Designing a nanobody against a bacterial DUF4160 protein

An asparagine, set on a helix among arginines and nonpolar side chains, marks the middle of the site studied here on a bacterial DUF4160 domain-containing protein. All the structures and binding effects that follow are computed, and none has been measured.

The target sequence is: MPQVFKIGSYWVYFWANENEPLEPIHVHVAQGAPSANATKIWITRAGKCYLSNNNSQIPPRVLRNIMAIIEARSAEVVAKWTSFFGEAHYFC

The starting nanobody is: QLQLVESGGGLVQAGGSLRLSCTASGSTDSMGWFRQGPGKEREFVAYILGFLGMTYYADSVKGRFTISRDNAKNTLYLQMNSLKSEDTAVYYCAATGSGSSYRMVWGKGTRVTVSS

Modelled complex:
Amino acid sequence: MPQVFKIGSYWVYFWANENEPLEPIHVHVAQGAPSANATKIWITRAGKCYLSNNNSQIPPRVLRNIMAIIEARSAEVVAKWTSFFGEAHYFC
Amino acid sequence: QLQLVESGGGLVQAGGSLRLSCTASGSTDSMGWFRQGPGKEREFVAYILGFLGMTYYADSVKGRFTISRDNAKNTLYLQMNSLKSEDTAVYYCAATGSGSSYRMVWGKGTRVTVSS
């Protein structure tokens, strides 16, 4: 499971098995260990965050800060995803 | 209308030190520093998470740079020691406001040049 970077106790990552069919580029956010119920965020073509779901119920203040940081560091996400999967498609 | 104003950039020899400041015009939650070197993409340097009070550093600056915040002055600092030519960049202050938007606010940047 590729980890992109860490924000406090939260990991930003994606699953290695996102490739048949390859989903649009996204990350999961989880506190501590990876979880099936991790919050999911799409990375847009413009390098912004689009919240898919907040199933792990990250508090709104925390989620706002995490999304701002992911947006500011979206180039790292795109680089790691593309290196791992060879390509990237965008949900929006 | 949160505004961030950086200062403290300049020319410094390799091995030297420099302290950057960033004053915010209003309430902030998390604040941090990013930088963009010539021909490079903007990269993360250091961040203070308001909601946790924790600091982070990019691996390339750990042990050399120290981020801090003076809430009374509404000012973020970056103490940069043992500077290398690779640290040459425009340094940007960034902050999240206290509102509902996740959008980060950016300063105009302050230039740091490290000469050999």
């Amino acid at each position: 499971m590729p980890q992109v970077f860490k924000i406090g106790s939260y990991w930003v990552y994606f699953w290695a098995n996102e490739n048949e069919p390859l989903e649009p580029i996204h990350v999961h956010v989880a506190q501590g260990a990876p979880s099936a119920n991790a919050t999911k965020i799409w990375i847009t073509r413009a390098g912004k965050c689009y919240l898919s779901n907040n199933n792990s119920q990250i508090p709104p203040r925390v989620l706002r800060n995490i999304m701002a940081i992911i947006e500011a560091r979206s180039a790292e996400v795109v680089a790691k995803w593309t290196s791992f999967f060879g390509e990237a498609h965008y949900f929006c | 209308q949160l505004q961030l104003v950086e200062s403290g950039g300049g020319l410094v020899q390799a091995g030297g030190s420099l302290r950057l400041s960033c004053t915010a015009s209003g309430s902030t939650d998390s604040m941090g520093w990013f930088r963009q070197g010539p021909g490079k993409e903007r990269e993360f340097v250091a961040y203070i998470l308001g909601f946790l009070g924790m600091t982070y550093y990019a691996d390339s600056v750990k042990g050399r740079f120290t981020i801090s915040r003076d809430n009374a002055k509404n000012t973020l600092y970056l103490q940069m020691n043992s500077l290398k030519s690779e640290d040459t960049a425009v340094y940007y202050c960034a902050a999240t406001g206290s509102g509902s938007s996740y959008r980060m606010v950016w300063g105009k940047g302050t230039r740091v040049t490290v000469s050999s």

Residues are numbered sequentially along each chain, not by an antibody scheme. The asparagine is target N65, which initially forms hydrogen bonds with binder D29, S30 and T96. The site runs along the helix from target R61 to E76 and takes in nearby I7, G8, K48 and C49. Every substitution is made in the binder, and each variant is compared with its parent, the best design so far.

Binder M54 rests against target G8, while T96 touches and hydrogen-bonds to target N65. What happens with M54L and T96V? Predicted affinity increases greatly, and this variant becomes the parent. L54 has no steady contact, V96 lies against target A68, and binder Y47 gains a hydrogen bond to target R73. Valine is about threonine's size and may suit the nonpolar alanine better, but neither substitution can be credited alone.

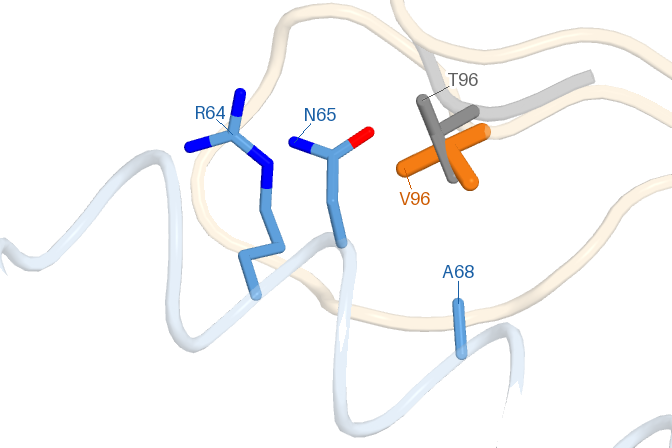
T96V beside target R64, N65 and A68, with the old side chain gray, the new one orange and target residues blue. The close-ups each come from a single predicted structure, whose polar contacts are dashed; the description keeps to bonds found in a majority of the models.

Binder F51 covers target R61, V62 and N65, whereas S100 only grazes R64. How do F51L and S100G fare? Predicted affinity decreases sharply, and the parent stays. The variant cannot be placed on the target with confidence. Leucine may be a poor replacement for the broad aromatic ring, or glycine may loosen the loop.

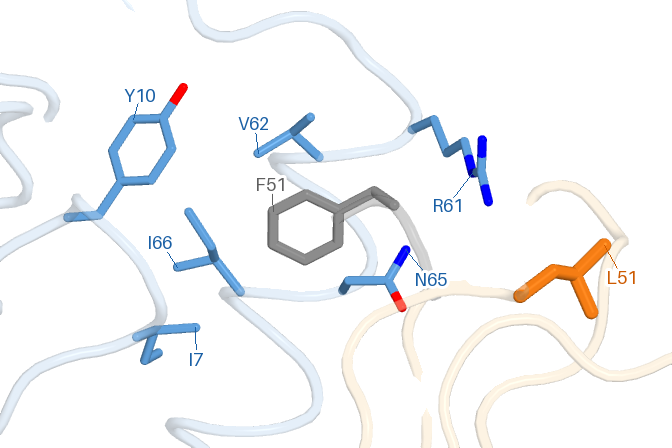
F51L laid onto the parent's pose, with target I7, Y10, R61, V62, N65 and I66.

What do S98P and G99R do, given that S98 brushes target R64 and the G99 backbone hydrogen-bonds to it? They bring a large decrease in predicted affinity and are dropped. P98 takes over the backbone bond, and R99 hardly reaches R64. Binder G50 loses its hydrogen bond to target R61, and binder Y56 loses its hold on target G8. A stiffer loop, or positive charge near the target's arginines, may shift the whole binder.

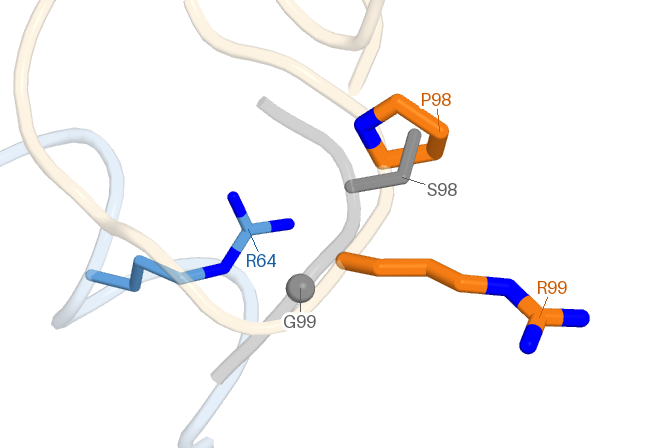
S98P and G99R beside target R64.

Binder V96 sits against target A68, and S98 lightly touches R64. What follows from V96N and S98Q? Predicted affinity decreases steeply, so the parent is kept. No reliable pose emerges. Burying a polar amide at position 96 could be costly, though the glutamine may contribute.

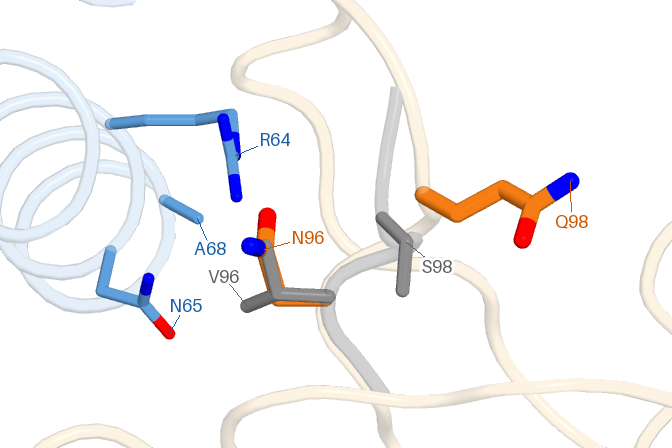
V96N and S98Q with target R64, N65 and A68.

What does G99Q do alone, replacing the glycine whose backbone bonds to target R64? Predicted affinity is essentially unchanged, and the parent stays. Q99 only skims R64, which suggests that the backbone bond contributes little.

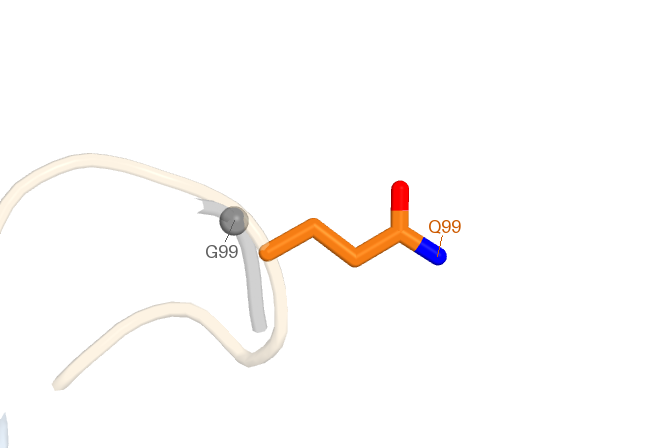
G99Q, with no target residue close enough to be drawn.

Binder Y56 lies against target G8 and hydrogen-bonds to its backbone. How does Y56L compare? Predicted affinity increases, making this the new parent. L56 meets target I7, and binder D29, L49 and L52 gain packing against target R61, I69 and V62, respectively. Target N65 loses its packing with binder D29 and a bond to the S30 backbone, while binder Y47 loses a bond to the target K6 backbone. The added nonpolar contact seems to outweigh these losses.

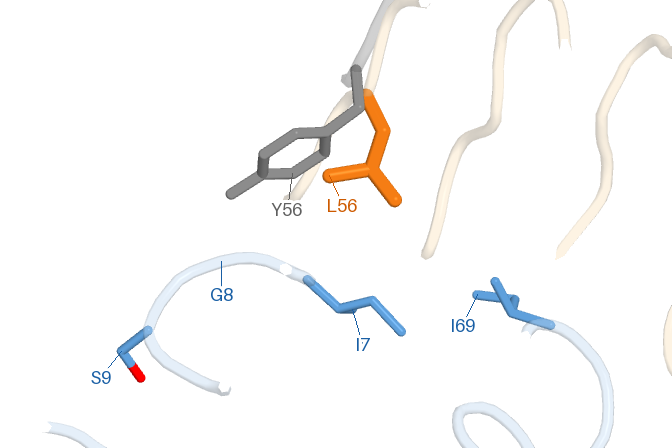
Y56L with target I7, G8, S9 and I69.

In this parent, V96 rests on target N65. Binder Y102 hydrogen-bonds to the target C49 backbone and nestles among C49, R64, M67, A68 and E71. What comes of V96D with Y102S? The decrease in predicted affinity is large, and neither is kept. The variant has no dependable pose. Burying a charge and removing a well-enclosed ring are both plausible causes.

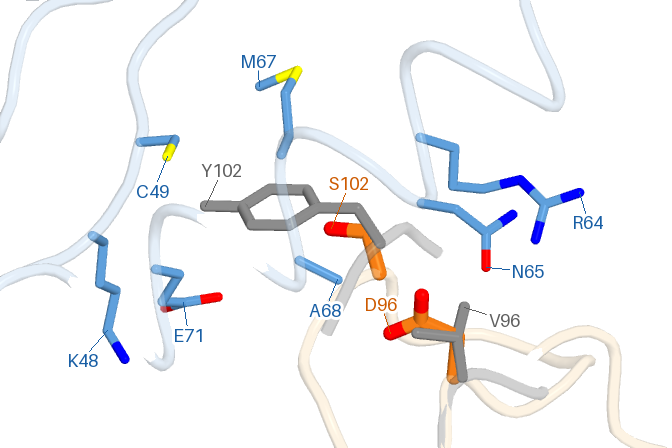
V96D and Y102S laid onto the parent's pose, with target K48, C49, R64, N65, M67, A68 and E71.

Binder S101 just reaches target R64, and M104 lies across A68, I69 and A72. How do S101L and M104F affect the design? Predicted affinity decreases, leaving the parent in place. L101 makes no steady contact, and F104 touches the same residues as methionine did. The contacts do not clearly explain the loss.

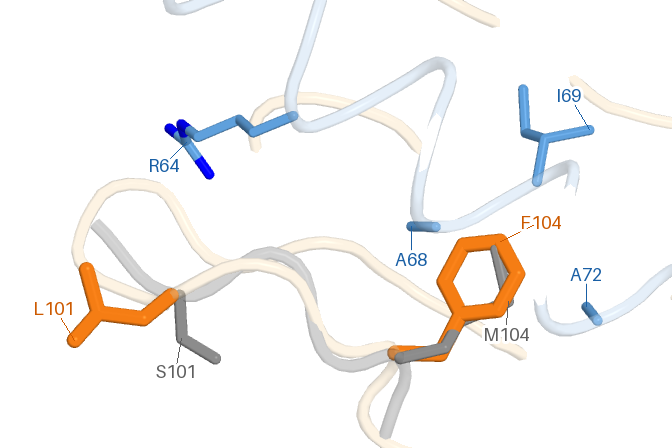
S101L and M104F with target R64, A68, I69 and A72.

Binder L54 now touches target G8, and the G99 backbone still bonds to R64. What about L54T and G99V? Predicted affinity stays about level, and the parent is retained. T54 keeps the G8 contact, while V99 scarcely meets R64. Both positions appear tolerant, unless opposing effects cancel.

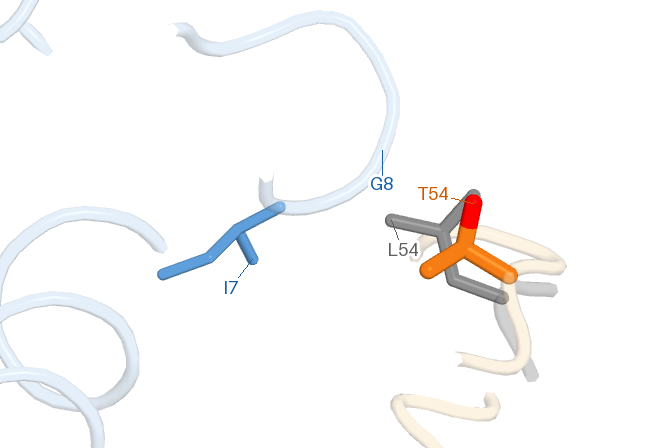
L54T beside target I7 and G8.

Binder L56 leans on target I7, and Y102 bridges target C49 and the helix. What results from L56Y and Y102S? Predicted affinity decreases greatly, and the variant is set aside. Y56 still touches I7, but S102 retains only target R64, to which the binder S101 backbone gains a hydrogen bond. Exchanging tyrosine and leucine at 56 had a smaller effect on its own, so losing Y102 probably adds substantial harm.

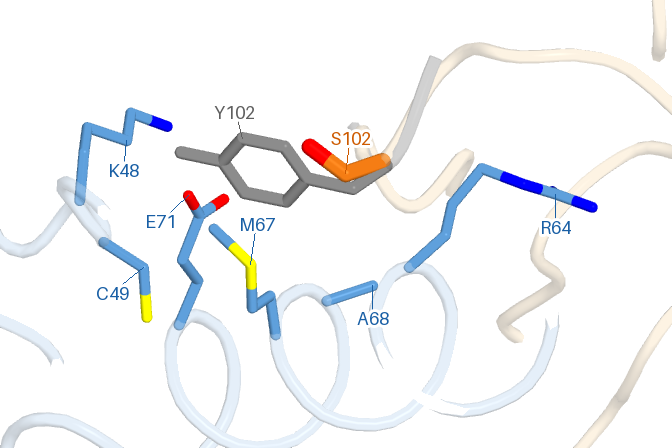
Y102S with target K48, C49, R64, M67, A68 and E71.

What happens when V96F alone replaces the valine resting on target N65? A steep decrease in predicted affinity follows, and valine stays. F96 spreads over target R64, N65 and A68, binder F44 gains contact with I69, and binder Y47 bonds to N65. However, binder D29 and Y102 lose their hydrogen bonds to target N65 and C49, binder L49 leaves target I69, and binder R42 nears the similarly charged target K48. The ring seems too bulky, making its own contacts at its neighbors' expense.

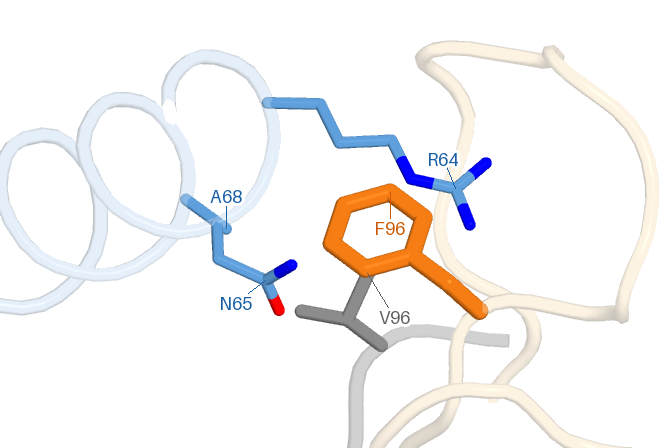
V96F with target R64, N65 and A68.

Binder L49 presses against target N65 and I69. How does L49T fare? Predicted affinity decreases sharply, so leucine is kept. No trustworthy pose is found. Threonine is shorter and more polar, and probably cannot fill the space against the helix.

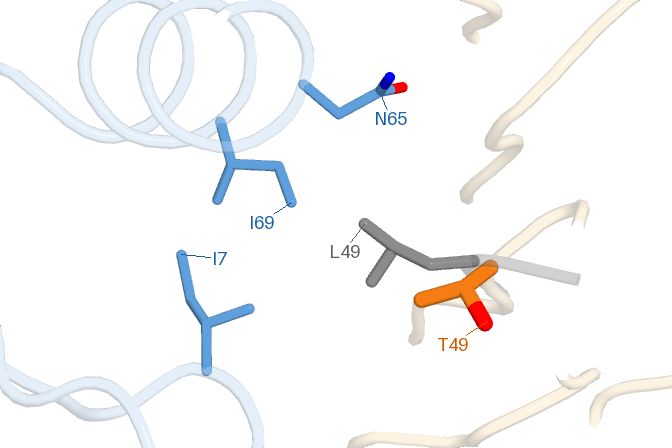
L49T laid onto the parent's pose, with target I7, N65 and I69.

What does G99D achieve, placing an acid where the binder backbone bonds to target R64? Predicted affinity hardly moves, and the parent stands. D99 keeps the backbone bond but forms no salt bridge, perhaps because its side chain faces solvent.

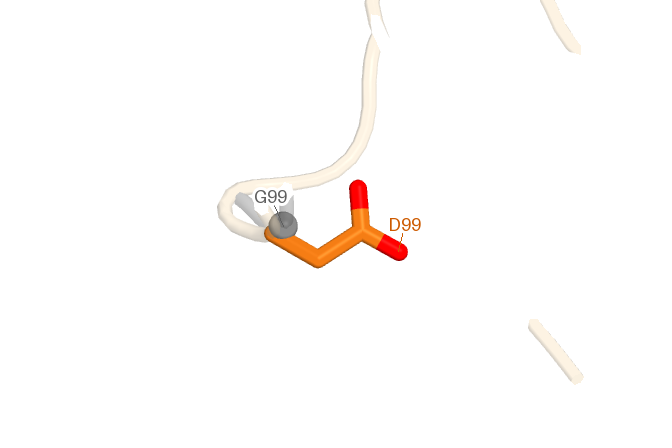
G99D, with no target residue near enough to show.

Binder L56 contacts target I7, and M104 spans A68, I69 and A72. What is the effect of L56Y with M104L? Predicted affinity decreases, and both are discarded. Y56 returns to target G8, and L104 touches E71 and A72. The contacts given up with Y56L reappear, but binder L49 and L52 leave target I69 and V62, and binder D29 loses its salt bridge to R64. Undoing Y56L could account for the result, so the effect of M104L is uncertain.

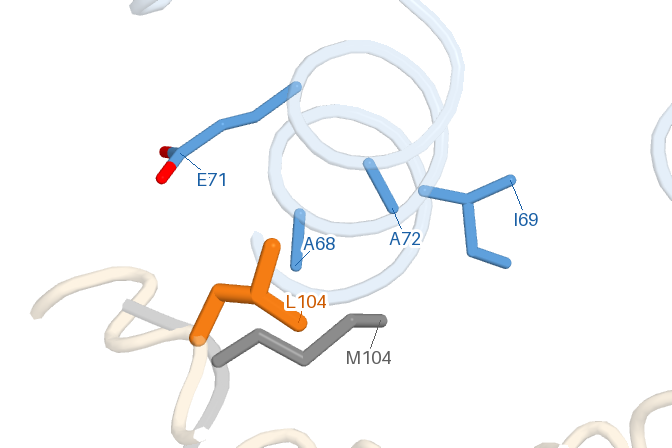
M104L with target A68, I69, E71 and A72.

With binder V96 against target N65 and S100 grazing R64, how do V96Y and S100E turn out? There is a large decrease in predicted affinity, and the parent remains. The variant's placement is uncertain. Tyrosine may crowd position 96 as phenylalanine seemed to, although the glutamate's share is unknown.

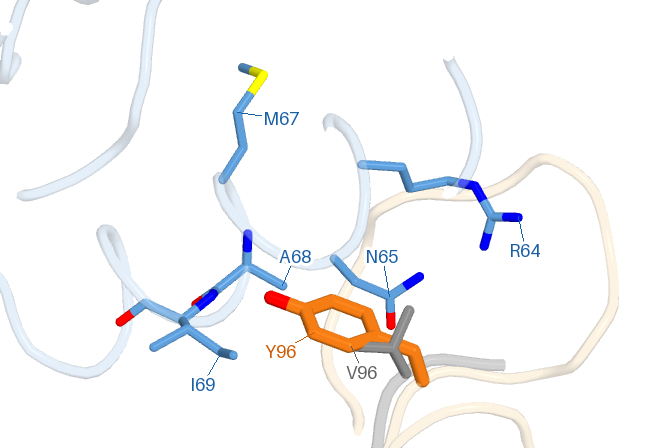
V96Y laid onto the parent's pose, with target R64, N65, M67, A68 and I69.

Binder L49 meets target N65 and I69, and F51 covers R61, V62 and N65. What do L49A and F51E do? Predicted affinity decreases greatly, and neither is carried forward. No convincing pose results. Both remove nonpolar bulk, and any attraction between glutamate and target R61 apparently fails to compensate.

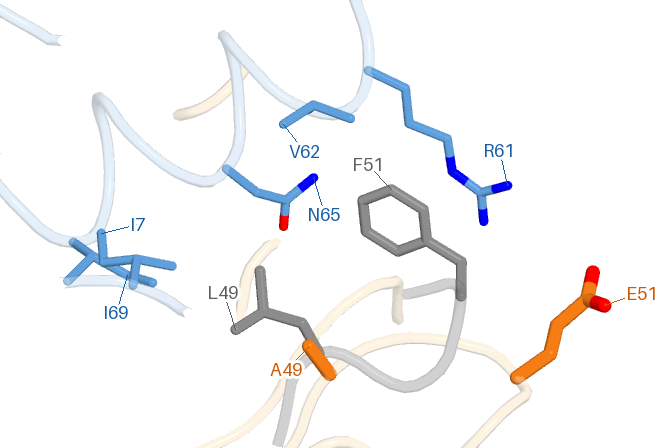
L49A and F51E laid onto the parent's pose, with target I7, R61, V62, N65 and I69.

The best design overall carries M54L, Y56L and T96V. Its interface is modelled with confidence, and its predicted affinity is far above that of the start.

Its sequence is: QLQLVESGGGLVQAGGSLRLSCTASGSTDSMGWFRQGPGKEREFVAYILGFLGLTLYADSVKGRFTISRDNAKNTLYLQMNSLKSEDTAVYYCAAVGSGSSYRMVWGKGTRVTVSS

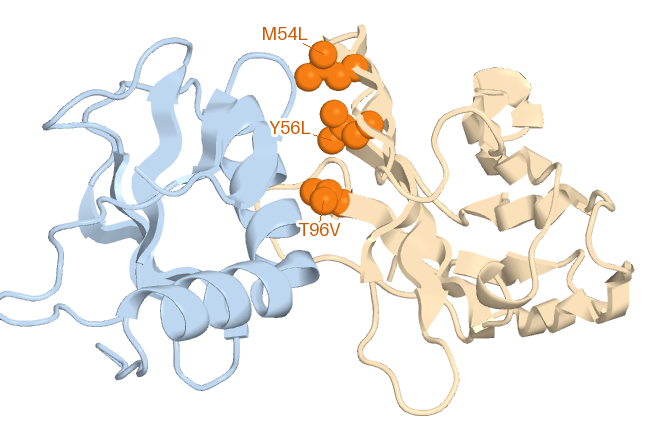
The final complex, with the target pale blue, the binder pale orange and the side chains that differ from the start as orange spheres.

Against this target, the predictions favor a binder that covers the helix with well-fitted nonpolar side chains. They prefer leucine at binder position 49 against target N65 and I69, leucine at 56 against target I7, and a compact valine at 96 beside target N65. Evidence from paired substitutions also supports keeping binder Y102 between target C49 and the helix and, less directly, F51 over target R61 and V62 and M104 over target A68, I69 and A72. Binder D29 supplies salt bridges to target R61 and R64, and binder R103 supplies one to target E71, though neither position is tested.

Binder positions 54 and 99 look more forgiving, with threonine accepted at the former and glutamine, valine or aspartate at the latter. The predictions disfavor an aromatic ring at 96, and possibly an amide or acid there, along with shorter side chains at 49, loss of the rings at 51 and 102, and proline at 98 combined with arginine at 99. A side chain that fits and preserves its neighbors' contacts tends to be favored over one that simply touches more of the target.